# Designing a nanobody against an HTH psq-type domain

The target was an HTH psq-type domain-containing protein from unclassified Rotaria.

Target sequence: MASRHELTLQEKIQLIYDNKDGNGLSQRRLAEKYNISLGSVSNIVKRKTEYLNHYETNQNQNVKRK

Starting nanobody, numbered sequentially along the chain: QVQLVESGGGLVQPGGSLRLSCVDSRSDSSIIDANWYRQAPGKERELVAALTVLGRTNYADSVKGRFTISRDNAKNTVYLQMRDLKPEDTAVYYCNLFLSSYFGESPWGQGTQVTVSS

A model of the two together, with the target as the first chain:
Amino acid sequence: MASRHELTLQEKIQLIYDNKDGNGLSQRRLAEKYNISLGSVSNIVKRKTEYLNHYETNQNQNVKRK
Amino acid sequence: QVQLVESGGGLVQPGGSLRLSCVDSRSDSSIIDANWYRQAPGKERELVAALTVLGRTNYADSVKGRFTISRDNAKNTVYLQMRDLKPEDTAVYYCNLFLSSYFGESPWGQGTQVTVSS
């Protein structure tokens, strides 16, 4: 079954932590768990640093605005 | 089901120390980031300390140099070490964890009471 929609930033971070730089869940298991294509999993893993930085920036903005 | 349990609070004199602990009841999940909040009676819940996804720490100005957030991944536990406690630190302290295995917002725990009085 093809992927239905794009993961949120939080879900992408969760996927990255589950993969543990290849020492955790395999990309096939991640595709099943998150209900997305293998291609989408691969793209998310490749962009780990980008997503971690984006998440960090969002959290810092929320803290500063309060 | 996720349930956060805070502990380590108590009654302490000014200048004293306490170490708070926060644990996820499921223990099978990785902690991605962690935050400690506090809420005094009649006040809004405020962020006290954060351990970010990149491993950085942030603190409210009122606690900088006195409080330290840390974690022990082997025990899946987050700590708040509080030193040089002051009456204005009196509050219920809550942890909030972003967990790898839990989809959705983490629920709040019951919190742990910290009371600083002479």

All structures and outcomes below are a model's predictions, plausible but never checked by experiment.

Mutant 1. Asp33Ser in CDR1 and Arg56Glu in CDR2 were made on the first template, the starting nanobody, which had no reliable pose from which to read contacts. The mutant's predicted grip on the target was looser than before. It also lacked a dependable pose, leaving the effect of these charge changes unexplained.

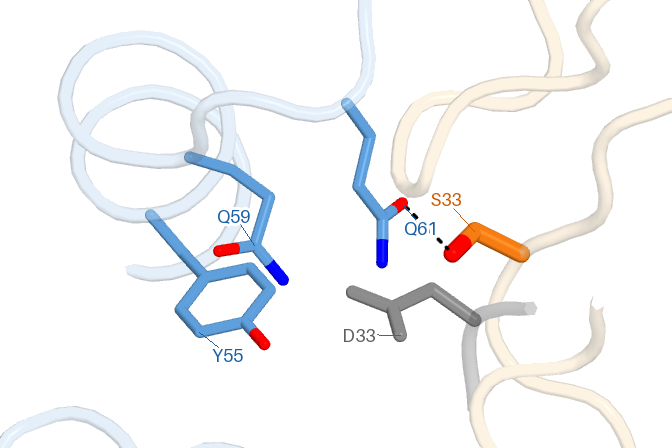
Asp33Ser near target Tyr55, Gln59 and Gln61, with the old side chain gray, the new one orange and target residues blue. Throughout, dashed lines are the polar contacts of just the one model drawn; a bond that most other predictions lack is treated as absent in the text.

Mutant 2. Ile32Leu in CDR1 and Thr52Phe in CDR2 replaced residues whose contacts were likewise unknown. According to the prediction, this mutant bound worse than the template. Its placement stayed uncertain, so neither the shifted branch nor the added ring could be blamed.

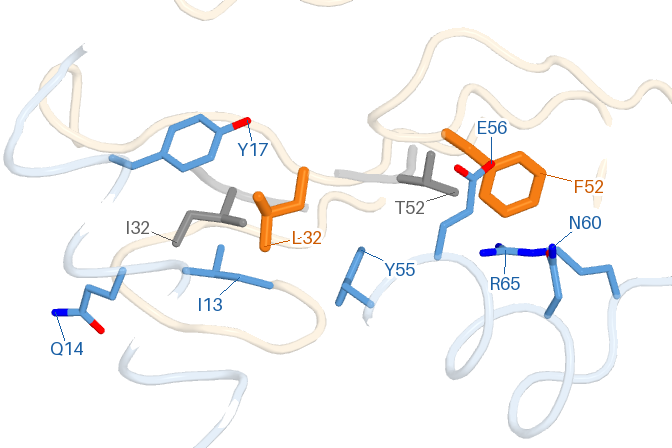
Ile32Leu and Thr52Phe near target Ile13, Gln14, Tyr17, Tyr55 and Glu56.

Mutant 3. Ser30Phe added an aromatic ring to CDR1 and Phe98Gln removed one from CDR3, again at positions with no established partners. In terms of binding, the pair was expected to make the nanobody inferior to the template. No trustworthy pose emerged to show why.

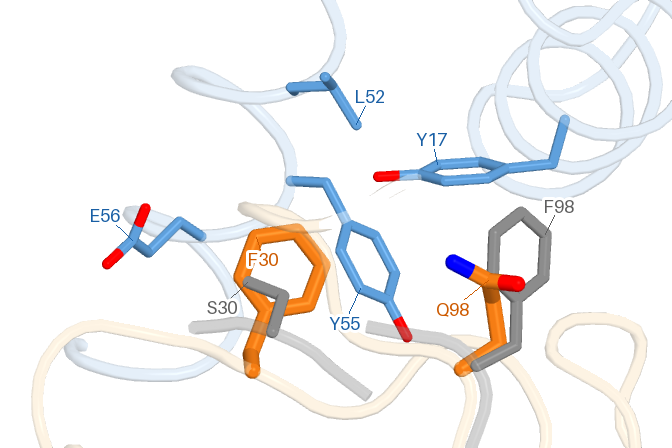
Phe98Gln and Ser30Phe near target Tyr17, Leu52, Tyr55 and Glu56, with the old binder laid onto the new pose.

Mutant 4. Asp33Ser returned, now with Phe98Leu, on the still unplaced starting nanobody. The modelled grip was tighter than before, and this mutant became the template. A defined pose appeared: Ser33 hydrogen-bonded to target Gln59, and Leu98 packed against target Gln10, Gln14 and Tyr55. A small hydroxyl and a compact aliphatic side chain may have fitted these helical surfaces better, though neither replacement was tested alone.

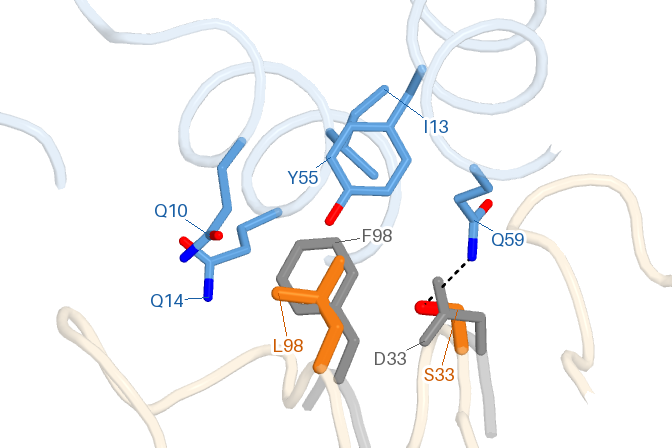
Phe98Leu and Asp33Ser with target Gln10, Ile13, Gln14, Tyr55 and Gln59.

Mutant 5. Val53Tyr altered a CDR2 valine that rested against target Leu52, Tyr55 and Glu56 and hydrogen-bonded through its backbone to target Gln59. The prediction had this mutant binding worse than the template. The pose became uncertain, probably because a large ring could not fit where valine had nestled.

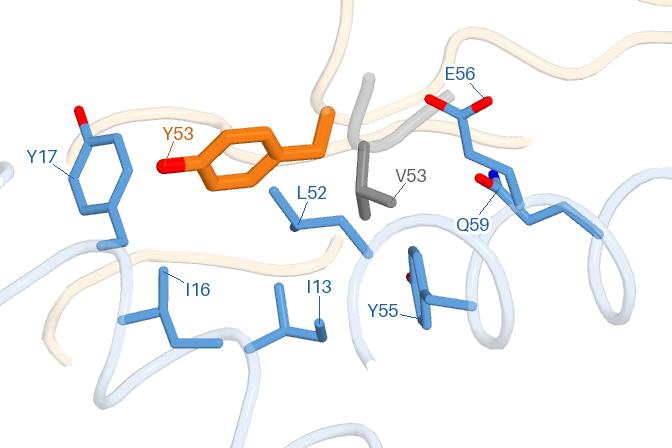
Val53Tyr among target Ile13, Tyr17, Leu52, Tyr55, Glu56 and Gln59.

Mutant 6. Asn35Tyr in CDR1 was paired with Ser100Tyr in CDR3. Asn35 had only grazed target Gln59, and Ser100 had brushed target Gln14, Tyr17, Asp18, Lys33 and Tyr34. The replacements left the nanobody far inferior to the template in predicted binding. No reliable pose remained, suggesting that light contact did not guarantee room for a tyrosine.

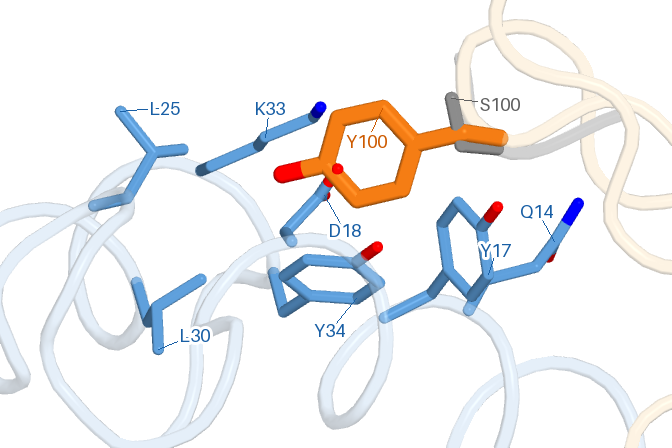
Ser100Tyr laid onto the template's pose, near target Gln14, Tyr17, Asp18, Lys33 and Tyr34.

Mutant 7. Leu51Pro changed a CDR2 residue that made only glancing contact with target Gln59. The computed grip was far looser than before, and the mutant could not be placed with confidence. So marginal a contact hardly explained this. Proline, which restricts the backbone and lacks an amide hydrogen, more likely distorted the approach to the loop.

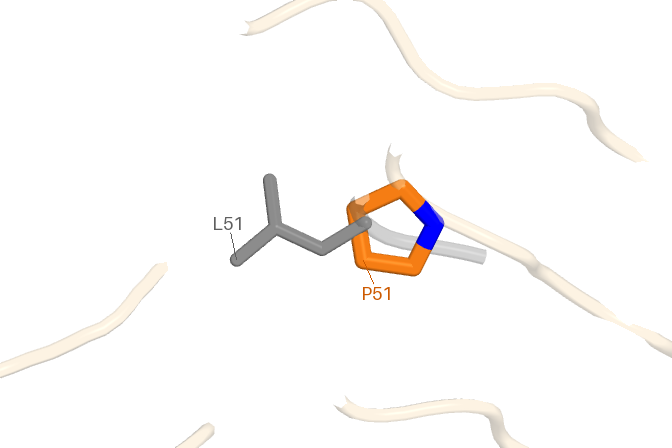
Leu51Pro laid onto the template's pose, with no target residue close enough to be drawn.

Mutant 8. Val53Leu and Arg56Ser both lay in CDR2. Val53 had sat against target Leu52, Tyr55 and Glu56, while Arg56 had packed on that glutamate and formed a salt bridge with it. According to the model, the mutant bound worse than the template. Its pose was unresolved; crowding at position 53, loss of the charge pair, or both could have been responsible.

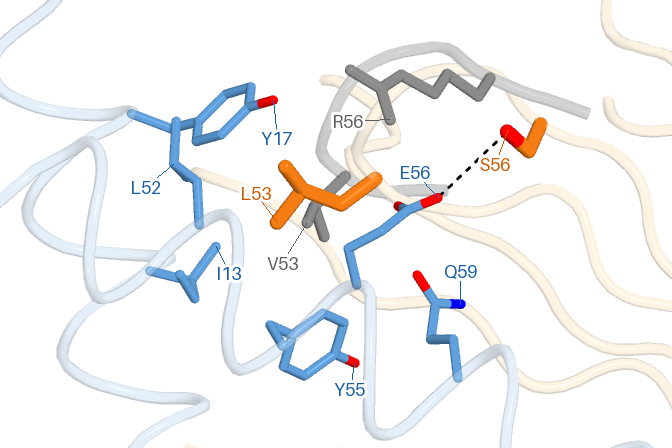
Val53Leu and Arg56Ser with target Leu52, Tyr55, Glu56 and Gln59.

Mutant 9. Ile32Leu was combined with Leu98Pro. Ile32 had leaned on target Gln14 and Tyr17, and Leu98 on target Gln10, Gln14 and Tyr55. For binding, the pair was predicted to be far inferior to the template. No credible pose survived. Proline may have removed packing and bent CDR3, although leucine's different shape at position 32 could also have mattered.

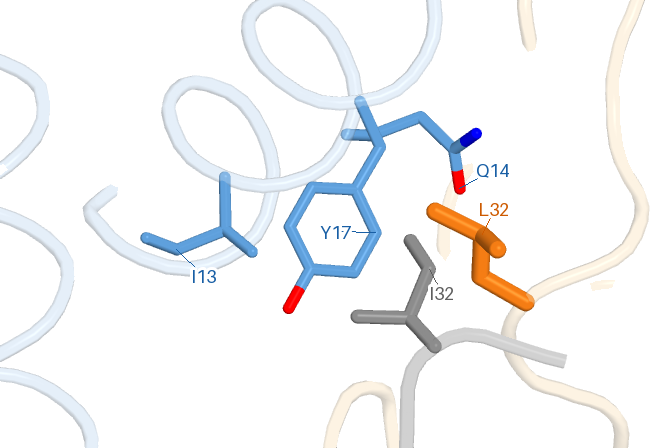
Ile32Leu beside target Ile13, Gln14 and Tyr17.

Mutant 10. Asn58Ile replaced a CDR2 asparagine that hydrogen-bonded to target Asn60 and touched target Val63. The predicted grip was tighter than before, and the replacement joined the template. Ile58 gave up the hydrogen bond but packed against target Gln59, Asn60 and Val63. Broader nonpolar contact at the end of the target helix apparently outweighed a polar bond for which water could compete.

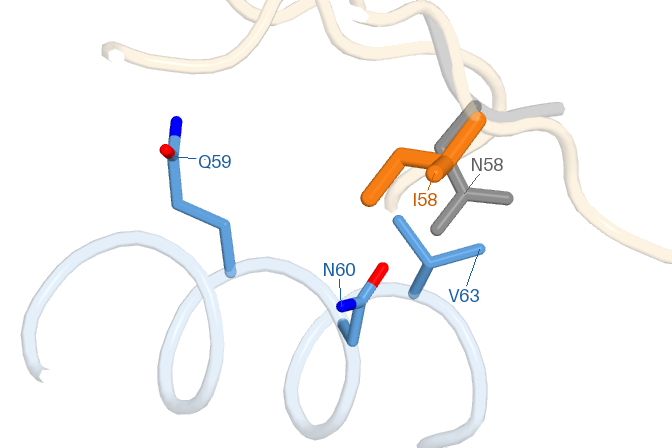
Asn58Ile with target Gln59, Asn60 and Val63.

Mutant 11. Tyr102Pro and Ser106Glu were both in CDR3. The backbone of Tyr102 had hydrogen-bonded to target Gln14, whereas Ser106 had no lasting contact. The model had this mutant binding far worse than the template. Without a dependable pose, the stiffened backbone and the added charge could not be separated as causes.

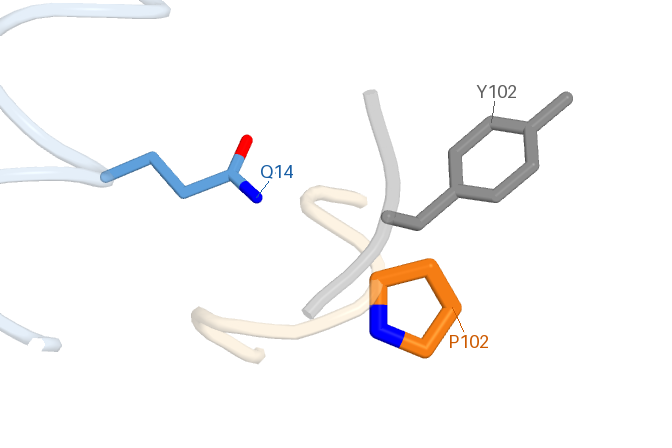
Tyr102Pro near target Gln14.

Mutant 12. Leu51Asp accompanied Tyr102Pro, altering the residue that skimmed target Gln59 and the one whose backbone bonded to target Gln14. Together they made the nanobody far superior to the template in predicted binding, and both were carried forward. Asp51 still only skimmed the target and Pro102 made no steady contact, but the pose shifted. Binder Ser30 now packed on target Tyr17, binder Asn35 hydrogen-bonded to target Gln59, and binder Val53 reached target Ile13. Val53 lost a backbone bond to target Tyr17, and binder Ile58 left target Gln59 and Val63. The gain was therefore probably indirect, through loop shape. Its contrast with mutant 11 showed that the proline could not be judged apart from its partner.

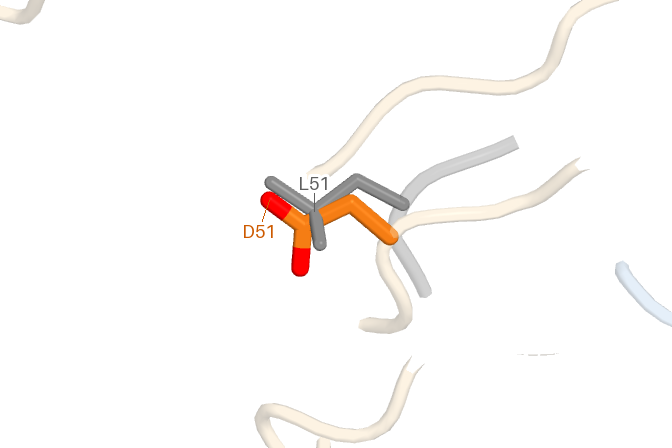
Leu51Asp, with no target residue near enough to be drawn.

Mutant 13. Leu98Lys and Gly104Asn changed CDR3, where Leu98 now packed on target Gln10, Ile13 and Tyr55, and Gly104 lightly touched target Gln10 and Gln14. The modelled grip was far looser than before, with no secure pose. Burying a charge against isoleucine and tyrosine was probably costly, and the loop may also have needed glycine's flexibility.

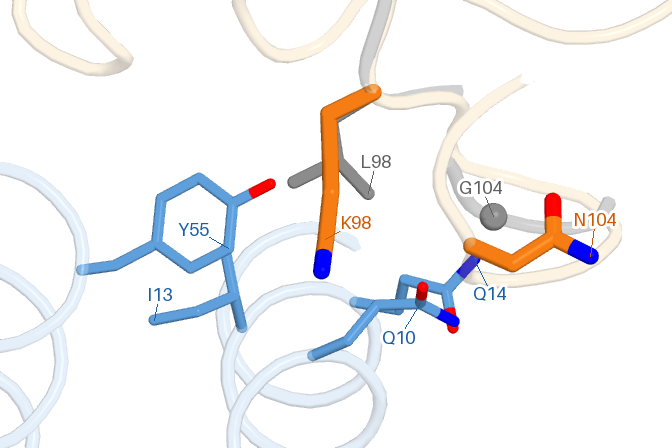
Leu98Lys and Gly104Asn laid onto the template's pose, near target Gln10, Ile13, Gln14 and Tyr55.

Mutant 14. Ile31Val shortened a CDR1 residue that grazed target Tyr17, and Leu54Pro replaced a CDR2 leucine lying against target Leu52, Asn53 and Glu56. According to the prediction, the mutant bound far worse than the template. Its placement was doubtful. The proline was the likelier, though unproven, cause, since it both reduced a packing side chain and constrained the loop.

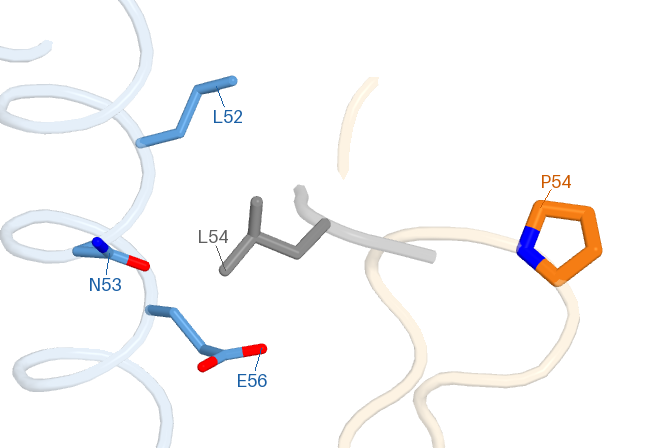
Leu54Pro laid onto the template's pose, beside target Leu52, Asn53 and Glu56.

Mutant 15. Ile32Val was paired with Val53Asp. Ile32 had rested on target Gln14 and Tyr17, and Val53 among target Ile13, Leu52, Tyr55 and Glu56. In expected binding, the mutant was far inferior to the template. No convincing pose was found. A carboxylate would plausibly be unwelcome in a largely nonpolar site beside a glutamate, though the valine may have contributed.

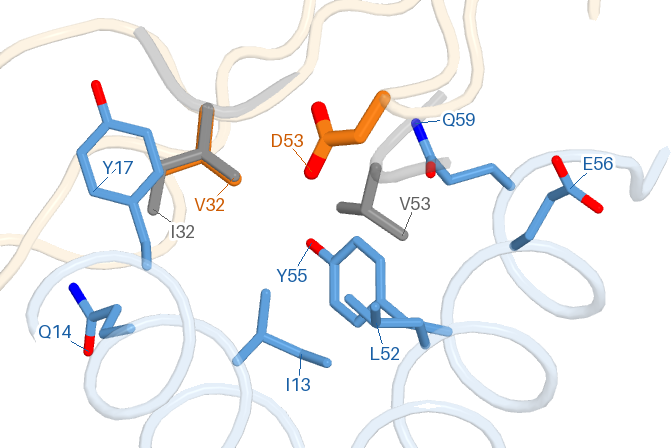
Val53Asp and Ile32Val laid onto the template's pose, with target Ile13, Gln14, Tyr17, Leu52, Tyr55 and Glu56.

Mutant 16. Ile32Val again trimmed the residue on target Gln14 and Tyr17, this time with Asn35His. Asn35 had packed on target Gln59 and hydrogen-bonded to both its backbone and side chain. The computed grip was far looser than before, and the pose became unreliable. Histidine's ring perhaps could not reproduce the amide's bonding geometry, but lost packing at position 32 remained another possible cause.

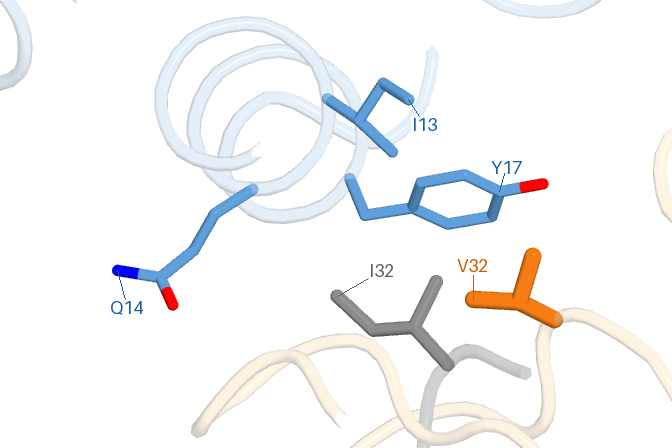
Ile32Val beside target Ile13, Gln14 and Tyr17.

Mutant 17. Ile31Leu, at the fringe of target Tyr17, came with Glu105Ile in CDR3. Glu105 had packed on target Gln10, bonded to it through the backbone, and hydrogen-bonded to target Tyr55. The prediction had this mutant binding far worse than the template. Leu31 still grazed the tyrosine, while Ile105 kept the packing but lost both hydrogen bonds, which probably explained much of the decline.

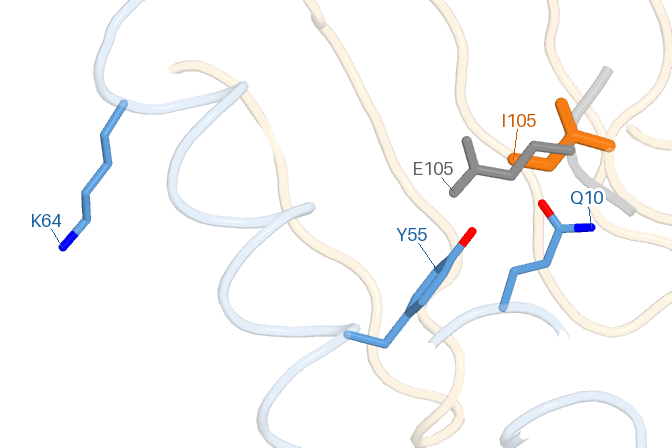
Glu105Ile with target Gln10, Tyr55 and Lys64.

Mutant 18. Asn96Ser changed a CDR3 residue with no steady contact, and Glu105Asp shortened the glutamate that spanned target Gln10 and Tyr55. In terms of predicted binding, the pair was inferior to the template. Ser96 stayed off the target, and binder Ser101 gained packing on target Gln14. Asp105 retained the backbone bond to target Gln10 but lost its packing there and the bond to target Tyr55, suggesting that reach mattered as well as charge.

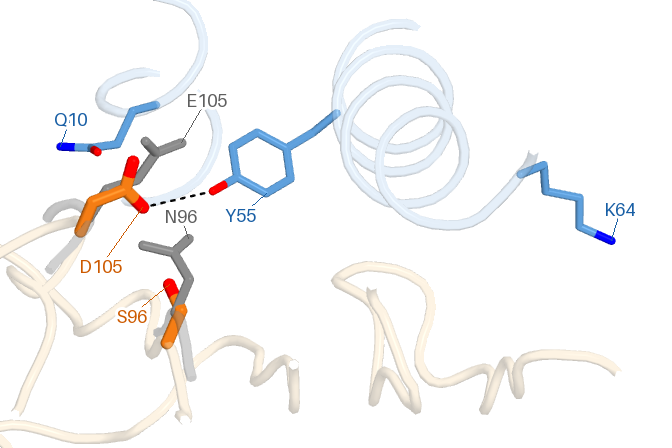
Glu105Asp and Asn96Ser, with target Gln10, Tyr55 and Lys64.

The best design was mutant 12, carrying Asp33Ser, Leu51Asp, Asn58Ile, Phe98Leu and Tyr102Pro. It was predicted to bind far better than the starting nanobody, although its interface was modelled with only moderate confidence.

Final sequence: QVQLVESGGGLVQPGGSLRLSCVDSRSDSSIISANWYRQAPGKERELVAADTVLGRTIYADSVKGRFTISRDNAKNTVYLQMRDLKPEDTAVYYCNLLLSSPFGESPWGQGTQVTVSS

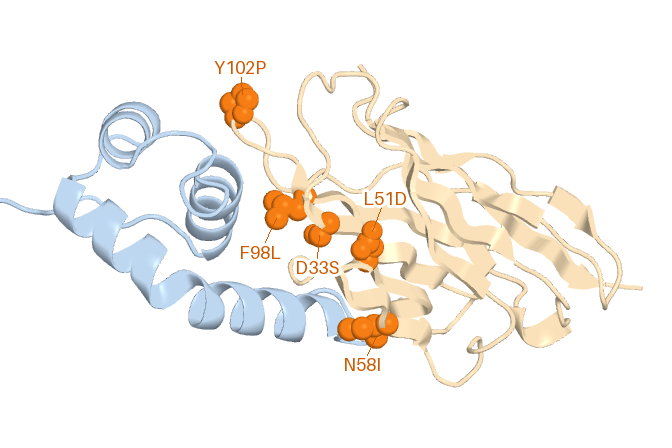
The final complex, with the target pale blue, the binder pale orange and side chains differing from the start as orange spheres.

The predictions favored modest aliphatic side chains against the target's helices: binder Val53 and Leu98 on target Ile13 and Tyr55, binder Leu54 on target Leu52, and binder Ile32 on target Gln14 and Tyr17. Binder Ile58 and framework Leu47 met the target around Asn60.

Around that packing, they favored polar groups of suitable reach: binder Ser33 and Asn35 for target Gln59, binder Thr52 and Arg56 for target Glu56, and binder Glu105 for target Gln10 and Tyr55. Binder Asp51 and Pro102 were favored as a pair, despite making almost no contact.

The predictions disfavored bulk at binder position 53 and proline at 51. With less certainty, because these replacements came in pairs, they also disfavored charge at 53 or 98, proline at 54 or 98, rings at 35, tyrosine at 100, reshaping Ile32, and giving up Arg56 or Glu105.